Antibody design against SERP0741, an uncharacterized N-acetyltransferase from Staphylococcus epidermidis

Target sequence: MGEVKHLQINYKTDELFADFREFGNKNLYMIEELKGQMIDASSDSPFYGIFVGNKLVARMALLDKGEVEETYFPNSNYYILLWKLEVLDTYQRRGYAKQLLNFAKENKKPIKAIARNNSKAFFLTQGFKDVATKNPEGHDILIWNP

Starting antibody Fv: VH: QVQLQESGPGLVKPSETLSLTCTVSGFSISGNFWHWVRQAPGKGLEWLGVINSKGQTNYNTPFTSRLTISVDTSKNQFSLKLSSVTAADTAVYYCARQSQFALEHWGQGTLVTVSS VL: EIVLTQSPDFQSVTPKEKVTITCRASQSVGISLHWYQQKPDQSPKLLIKHIKFLASGIPSRFSGSGSGTDFTLTINSLEAEDAATYYCQQSIGYPWTFGQGTKLEIK

The site includes the target's acidic D44 and D64, aromatic Y48, Y78 and F103, and a loop carrying K108 and K109. Antibody residues are marked HC (heavy chain) or LC (light chain), unmarked residues belong to the target, and numbering is sequential along each chain. All structures and binding outcomes here are computational estimates, not measurements. Each candidate is built on, and compared with, the best design so far, called the parent.

Q: What does HC Q100N/F101M, in CDR-H3, do?

A: Computed binding goes down sharply. The shorter HC N100 still hydrogen-bonds to Y48 but no longer reaches the L62 backbone. HC M101 lies against Y78 and K109, giving up the ring's packing with D64, I80 and N107. Either mutation could be responsible.

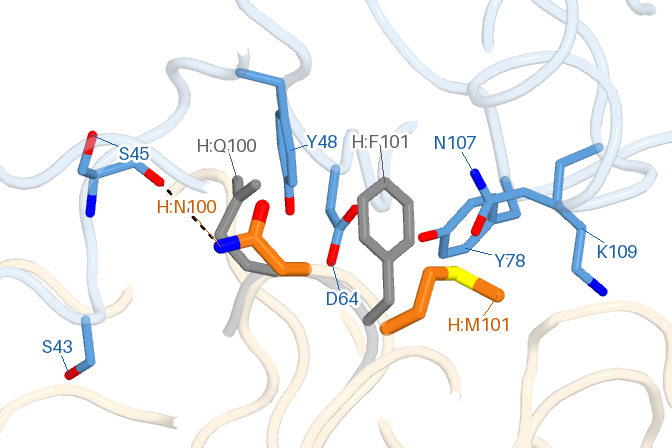
HC Q100N/F101M near Y48, D64 and Y78, with old side chains gray, new ones orange and target residues blue. Here and below, any dashes link polar atoms that lie close in one sampled model; the discussion ignores those that don't recur across predictions.

Q: How does HC Q98R with LC Y94L, one in each CDR3, compare?

A: It ranks about level, so the parent stays. HC R98 replaces hydrogen bonds to D64 and Y78 with a D64 salt bridge and Y78 packing, and LC L94 also meets Y78. HC Q100 loses its bond to L62, which may offset these gains.

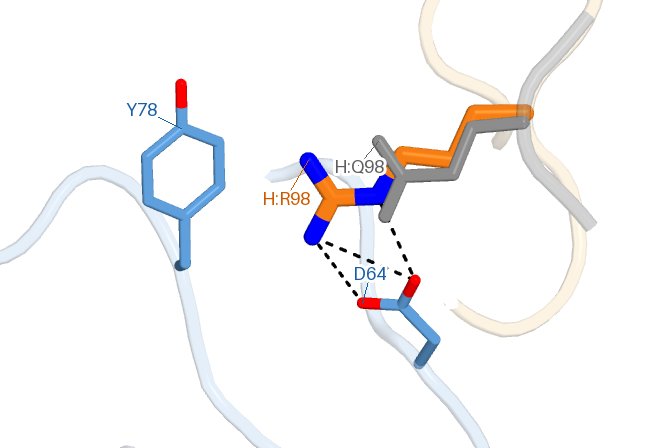
HC Q98R beside D64 and Y78.

Q: What follows from HC F101M/E104G in CDR-H3?

A: The candidate ranks lower. Methionine again leaves I80 and N107, while glycine removes the side chain that hydrogen-bonded to S43. Both losses plausibly contribute.

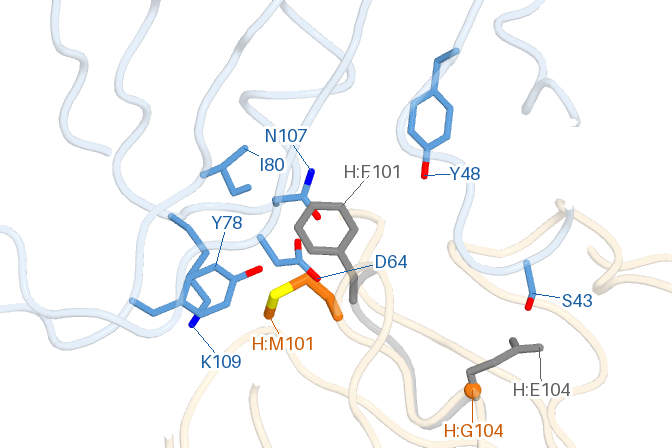
HC F101M/E104G with S43, D64, I80 and N107.

Q: And if a CDR-H1 mutation accompanies the methionine, as in HC F33S/F101M?

A: Computed binding goes down. HC F33 covered K65, G66 and Y78, whereas the small serine finds no lasting partner. HC M101 shifts toward G66 and Y78, apparently filling part of that space at the expense of I80 and N107.

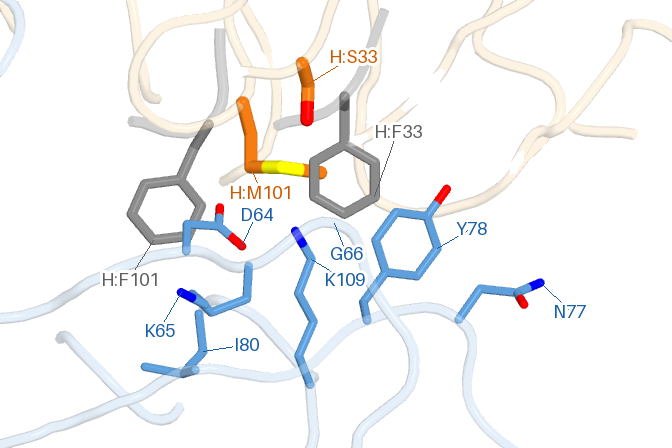
HC F33S/F101M among K65, G66, Y78 and I80.

Q: How does HC Q56I/Q100E, in CDR-H2 and CDR-H3, fare?

A: It ranks far lower, and its pose is too uncertain for contacts to be read. In the parent, HC Q56 touches V68, and HC Q100 rests against D44 while bonding to the S45 and L62 backbones. Glutamate lacks the amide's hydrogen-bond donor and would put negative charge beside D44, a possible cause.

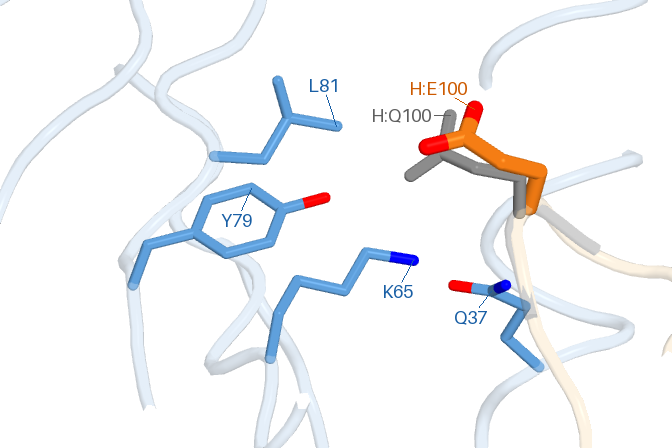
HC Q100E, with the parent overlaid on the new pose, near Q37, K65, Y79 and L81.

Q: What about HC N52L in CDR-H2 with LC I31Y in CDR-L1?

A: Computed binding goes far down, and no reliable pose emerges. Leucine cannot keep the hydrogen bond from HC N52 to the G66 backbone. Tyrosine may be too bulky where LC I31 meets the helix bearing F103, E106 and N107.

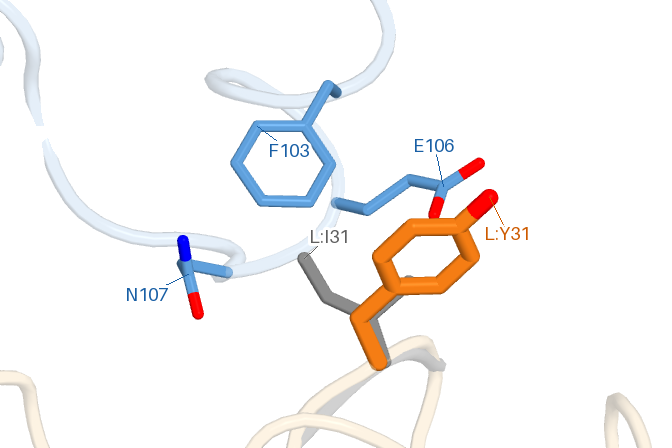
LC I31Y beside F103, E106 and N107.

Q: Where does LC I92A/Y94F, in CDR-L3, rank?

A: Higher, and it becomes the parent. LC Y94 only grazed N77 and Y78, but phenylalanine settles against Y78, suggesting that the ring fits better without its hydroxyl. LC A92 keeps the contact with K108, and the HC T57 backbone gains a hydrogen bond to N77. Neither mutation can be credited alone.

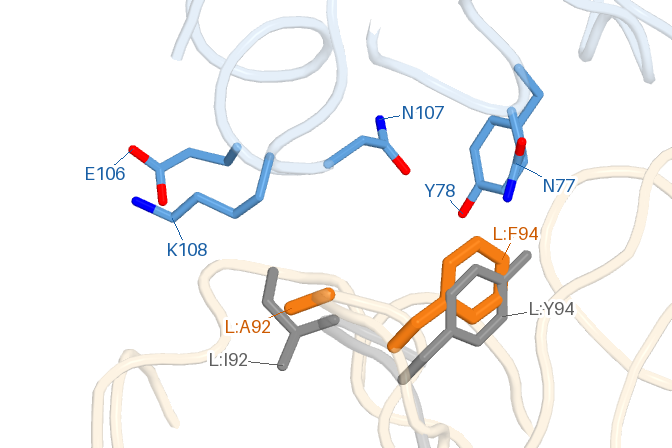
LC I92A/Y94F with N77, Y78 and K108.

Q: What happens with HC F33V and LC G30K, one in each CDR1?

A: The candidate ranks far lower and cannot be placed with confidence. Valine probably cannot span K65, G66 and Y78 as the ring did. LC G30 lay at the edge of E106 and K108, so lysine there could meet either charge, and its role is unclear.

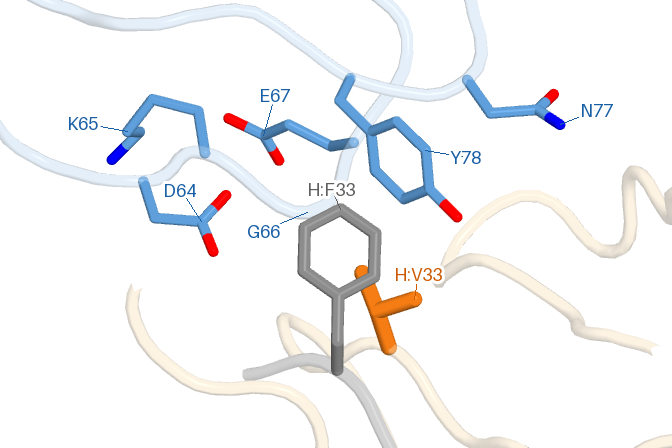
HC F33V near K65, G66 and Y78.

Q: What is the effect of aromatic residues in CDR-H3, through HC R97Y/Q98F?

A: Computed binding goes down. HC Y97 bonds to the Q37 backbone but gives up the D44 salt bridge, and HC F98 merely rests against D64, where glutamine made a hydrogen bond. These acidic residues seem to prefer polar or positive partners.

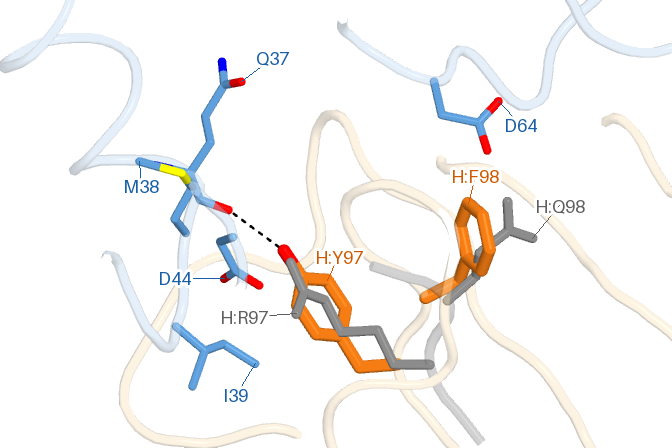
HC R97Y/Q98F with Q37, I39, D44 and D64.

Q: How does LC V29D/F53Y, in CDR-L1 and CDR-L2, compare?

A: It ranks far lower, with no dependable pose. LC F53 nestles among V4, K5, H6, Y48 and F103, where an added hydroxyl may not fit. LC V29 hardly reaches the target, so aspartate might instead disturb its own loop. Both explanations are tentative.

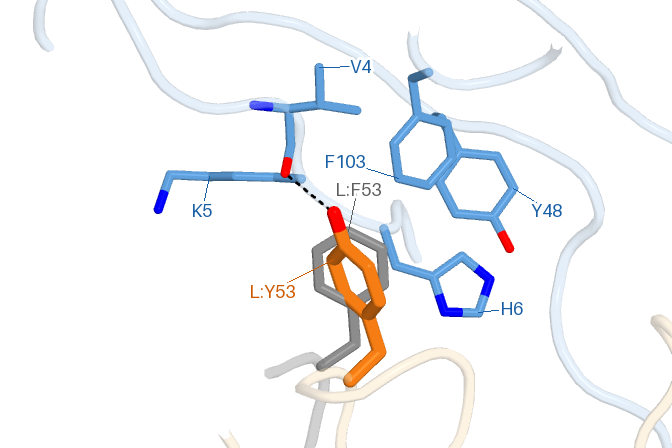
LC F53Y among V4, K5, H6, Y48 and F103.

Q: What does HC F101M do alongside LC K52S in CDR-L2?

A: Computed binding drops steeply. Serine loses the salt bridge to E3, while methionine keeps much of the ring's packing but not N107. Every candidate with HC F101M has ranked lower, which suggests a preference for the ring, although this mutation never appears alone.

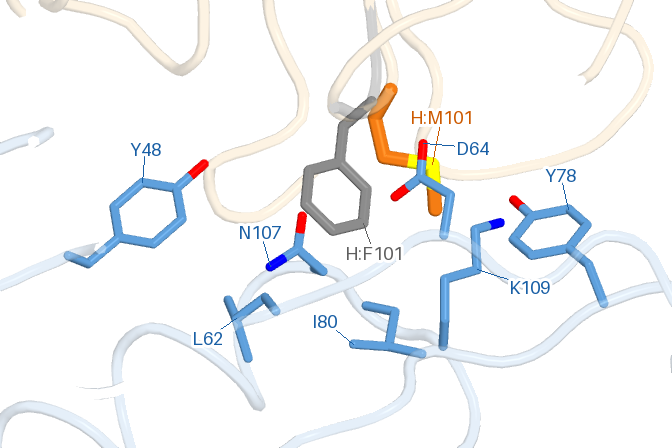
HC F101M with D64, Y78, I80 and N107.

Q: What comes of HC N32Y/E104R, in CDR-H1 and CDR-H3?

A: It ranks slightly higher, and both mutations carry forward. HC E104 bonded to S43 but sat near the like-charged D40, whereas arginine forms a salt bridge with D44. HC Y32 only brushes Q37 and S43, where asparagine had no stable contact, so charge matching is the likelier explanation.

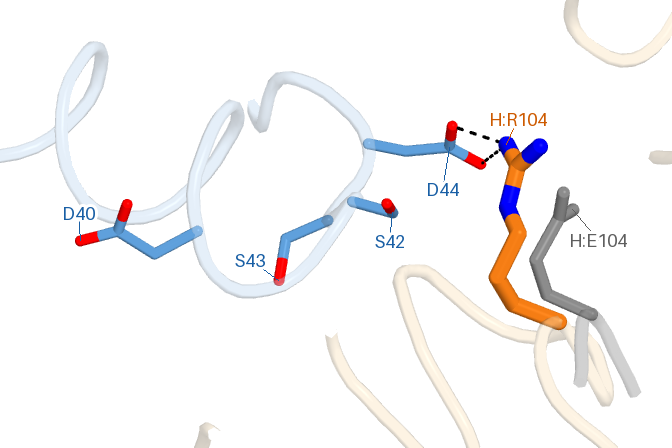
HC E104R near D40, S42, S43 and D44.

Q: How does HC Q98M/R104G, in CDR-H3, fare?

A: This candidate ranks lower. Methionine touches D64 and Y78 without glutamine's hydrogen bonds, and glycine removes the new salt bridge to D44. Packing alone appears to be a poor substitute for these polar contacts.

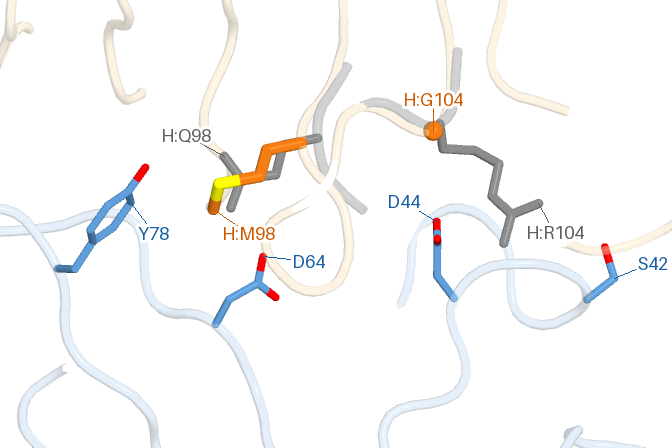
HC Q98M/R104G with D44, D64 and Y78.

Q: What about LC K49N/S91D, in the framework and CDR-L3?

A: Computed binding goes up, making this the parent. LC D91 keeps serine's backbone bond to K109, adds a salt bridge to that lysine, and both packs against and hydrogen-bonds to Y78. LC N49 gives up the contacts LC K49 had with H6, D44 and Y48. The aspartate looks like the main gain, though the pair is tested together.

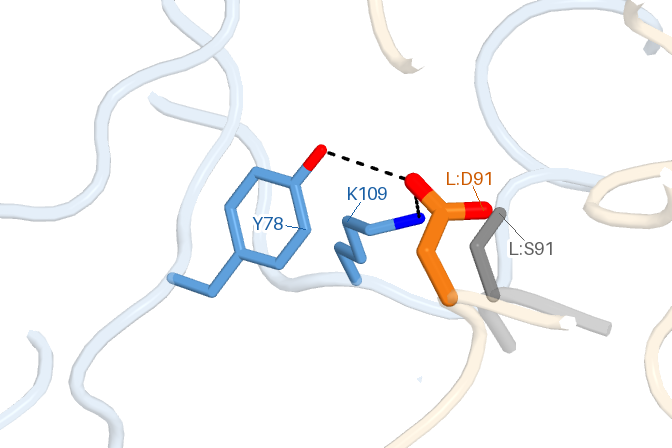
LC S91D beside Y78 and K109.

Q: What is the result of LC S32N/D91N, in CDR-L1 and CDR-L3?

A: It ranks lower. Neutral LC N91 retains the backbone bond to K109 but loses the salt bridge and Y78, consistent with the charge mattering. LC N32 bonds to the E106 backbone in place of serine's bonds to N107 and K109, which may also carry a cost.

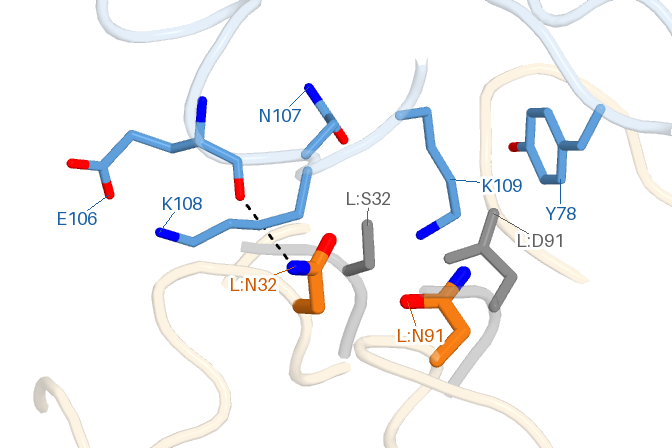
LC S32N/D91N with Y78, E106, N107 and K109.

Q: What happens when HC Q98E accompanies the framework reversion LC N49K?

A: Computed binding goes down. LC K49 regains D44 and Y48, but HC Q100 loses its contacts with both, hinting at competition. HC E98 trades hydrogen bonds to D64 and Y78 for a probably repulsive charge beside D64.

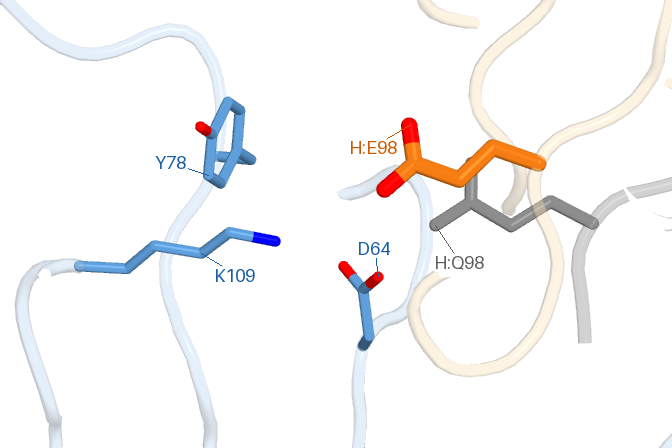
HC Q98E near D64, Y78 and K109.

The best design overall carries HC N32Y/E104R and LC K49N/S91D/I92A/Y94F. It ranks far higher than the start, and its interface is predicted with confidence.

Final sequence: VH: QVQLQESGPGLVKPSETLSLTCTVSGFSISGYFWHWVRQAPGKGLEWLGVINSKGQTNYNTPFTSRLTISVDTSKNQFSLKLSSVTAADTAVYYCARQSQFALRHWGQGTLVTVSS VL: EIVLTQSPDFQSVTPKEKVTITCRASQSVGISLHWYQQKPDQSPKLLINHIKFLASGIPSRFSGSGSGTDFTLTINSLEAEDAATYYCQQDAGFPWTFGQGTKLEIK

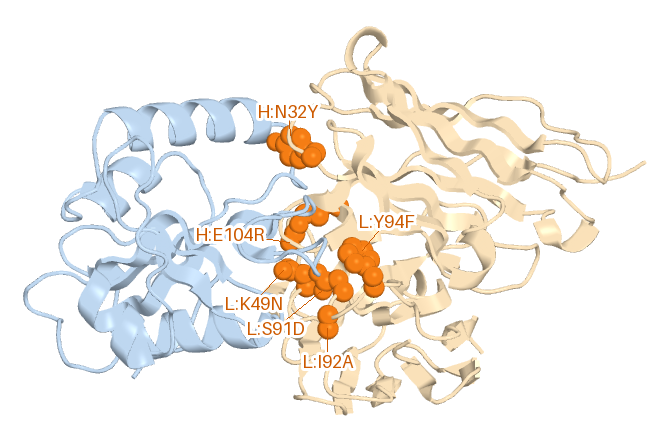
The whole final complex, with the target pale blue, the antibody pale orange and side chains that differ from the start as orange spheres.

The predictions favor matching charge patch by patch: arginine at HC 104 near D44, aspartate at LC 91 against K109, and lysine at LC 52 against E3. They favor glutamine at HC 100 for bonding to Y48 and the target backbone, and a hydrogen-bond donor at HC 98 facing D64, where glutamine is kept and arginine appears tolerated. For packing, they favor phenylalanine at HC 33 over K65 and G66, at HC 101 against L62 and I80, at LC 53 by Y48 and F103, and at LC 94 on Y78, with LC I31 and LC S32 retained near N107.

Because mutations come in pairs, these single-position preferences remain inferences. The predictions argue against replacing the HC 33 and HC 101 rings with smaller or flexible side chains, placing acids at HC 98 or HC 100, exchanging polar contacts with D44 and D64 for nonpolar ones, and enlarging LC I31 or LC F53.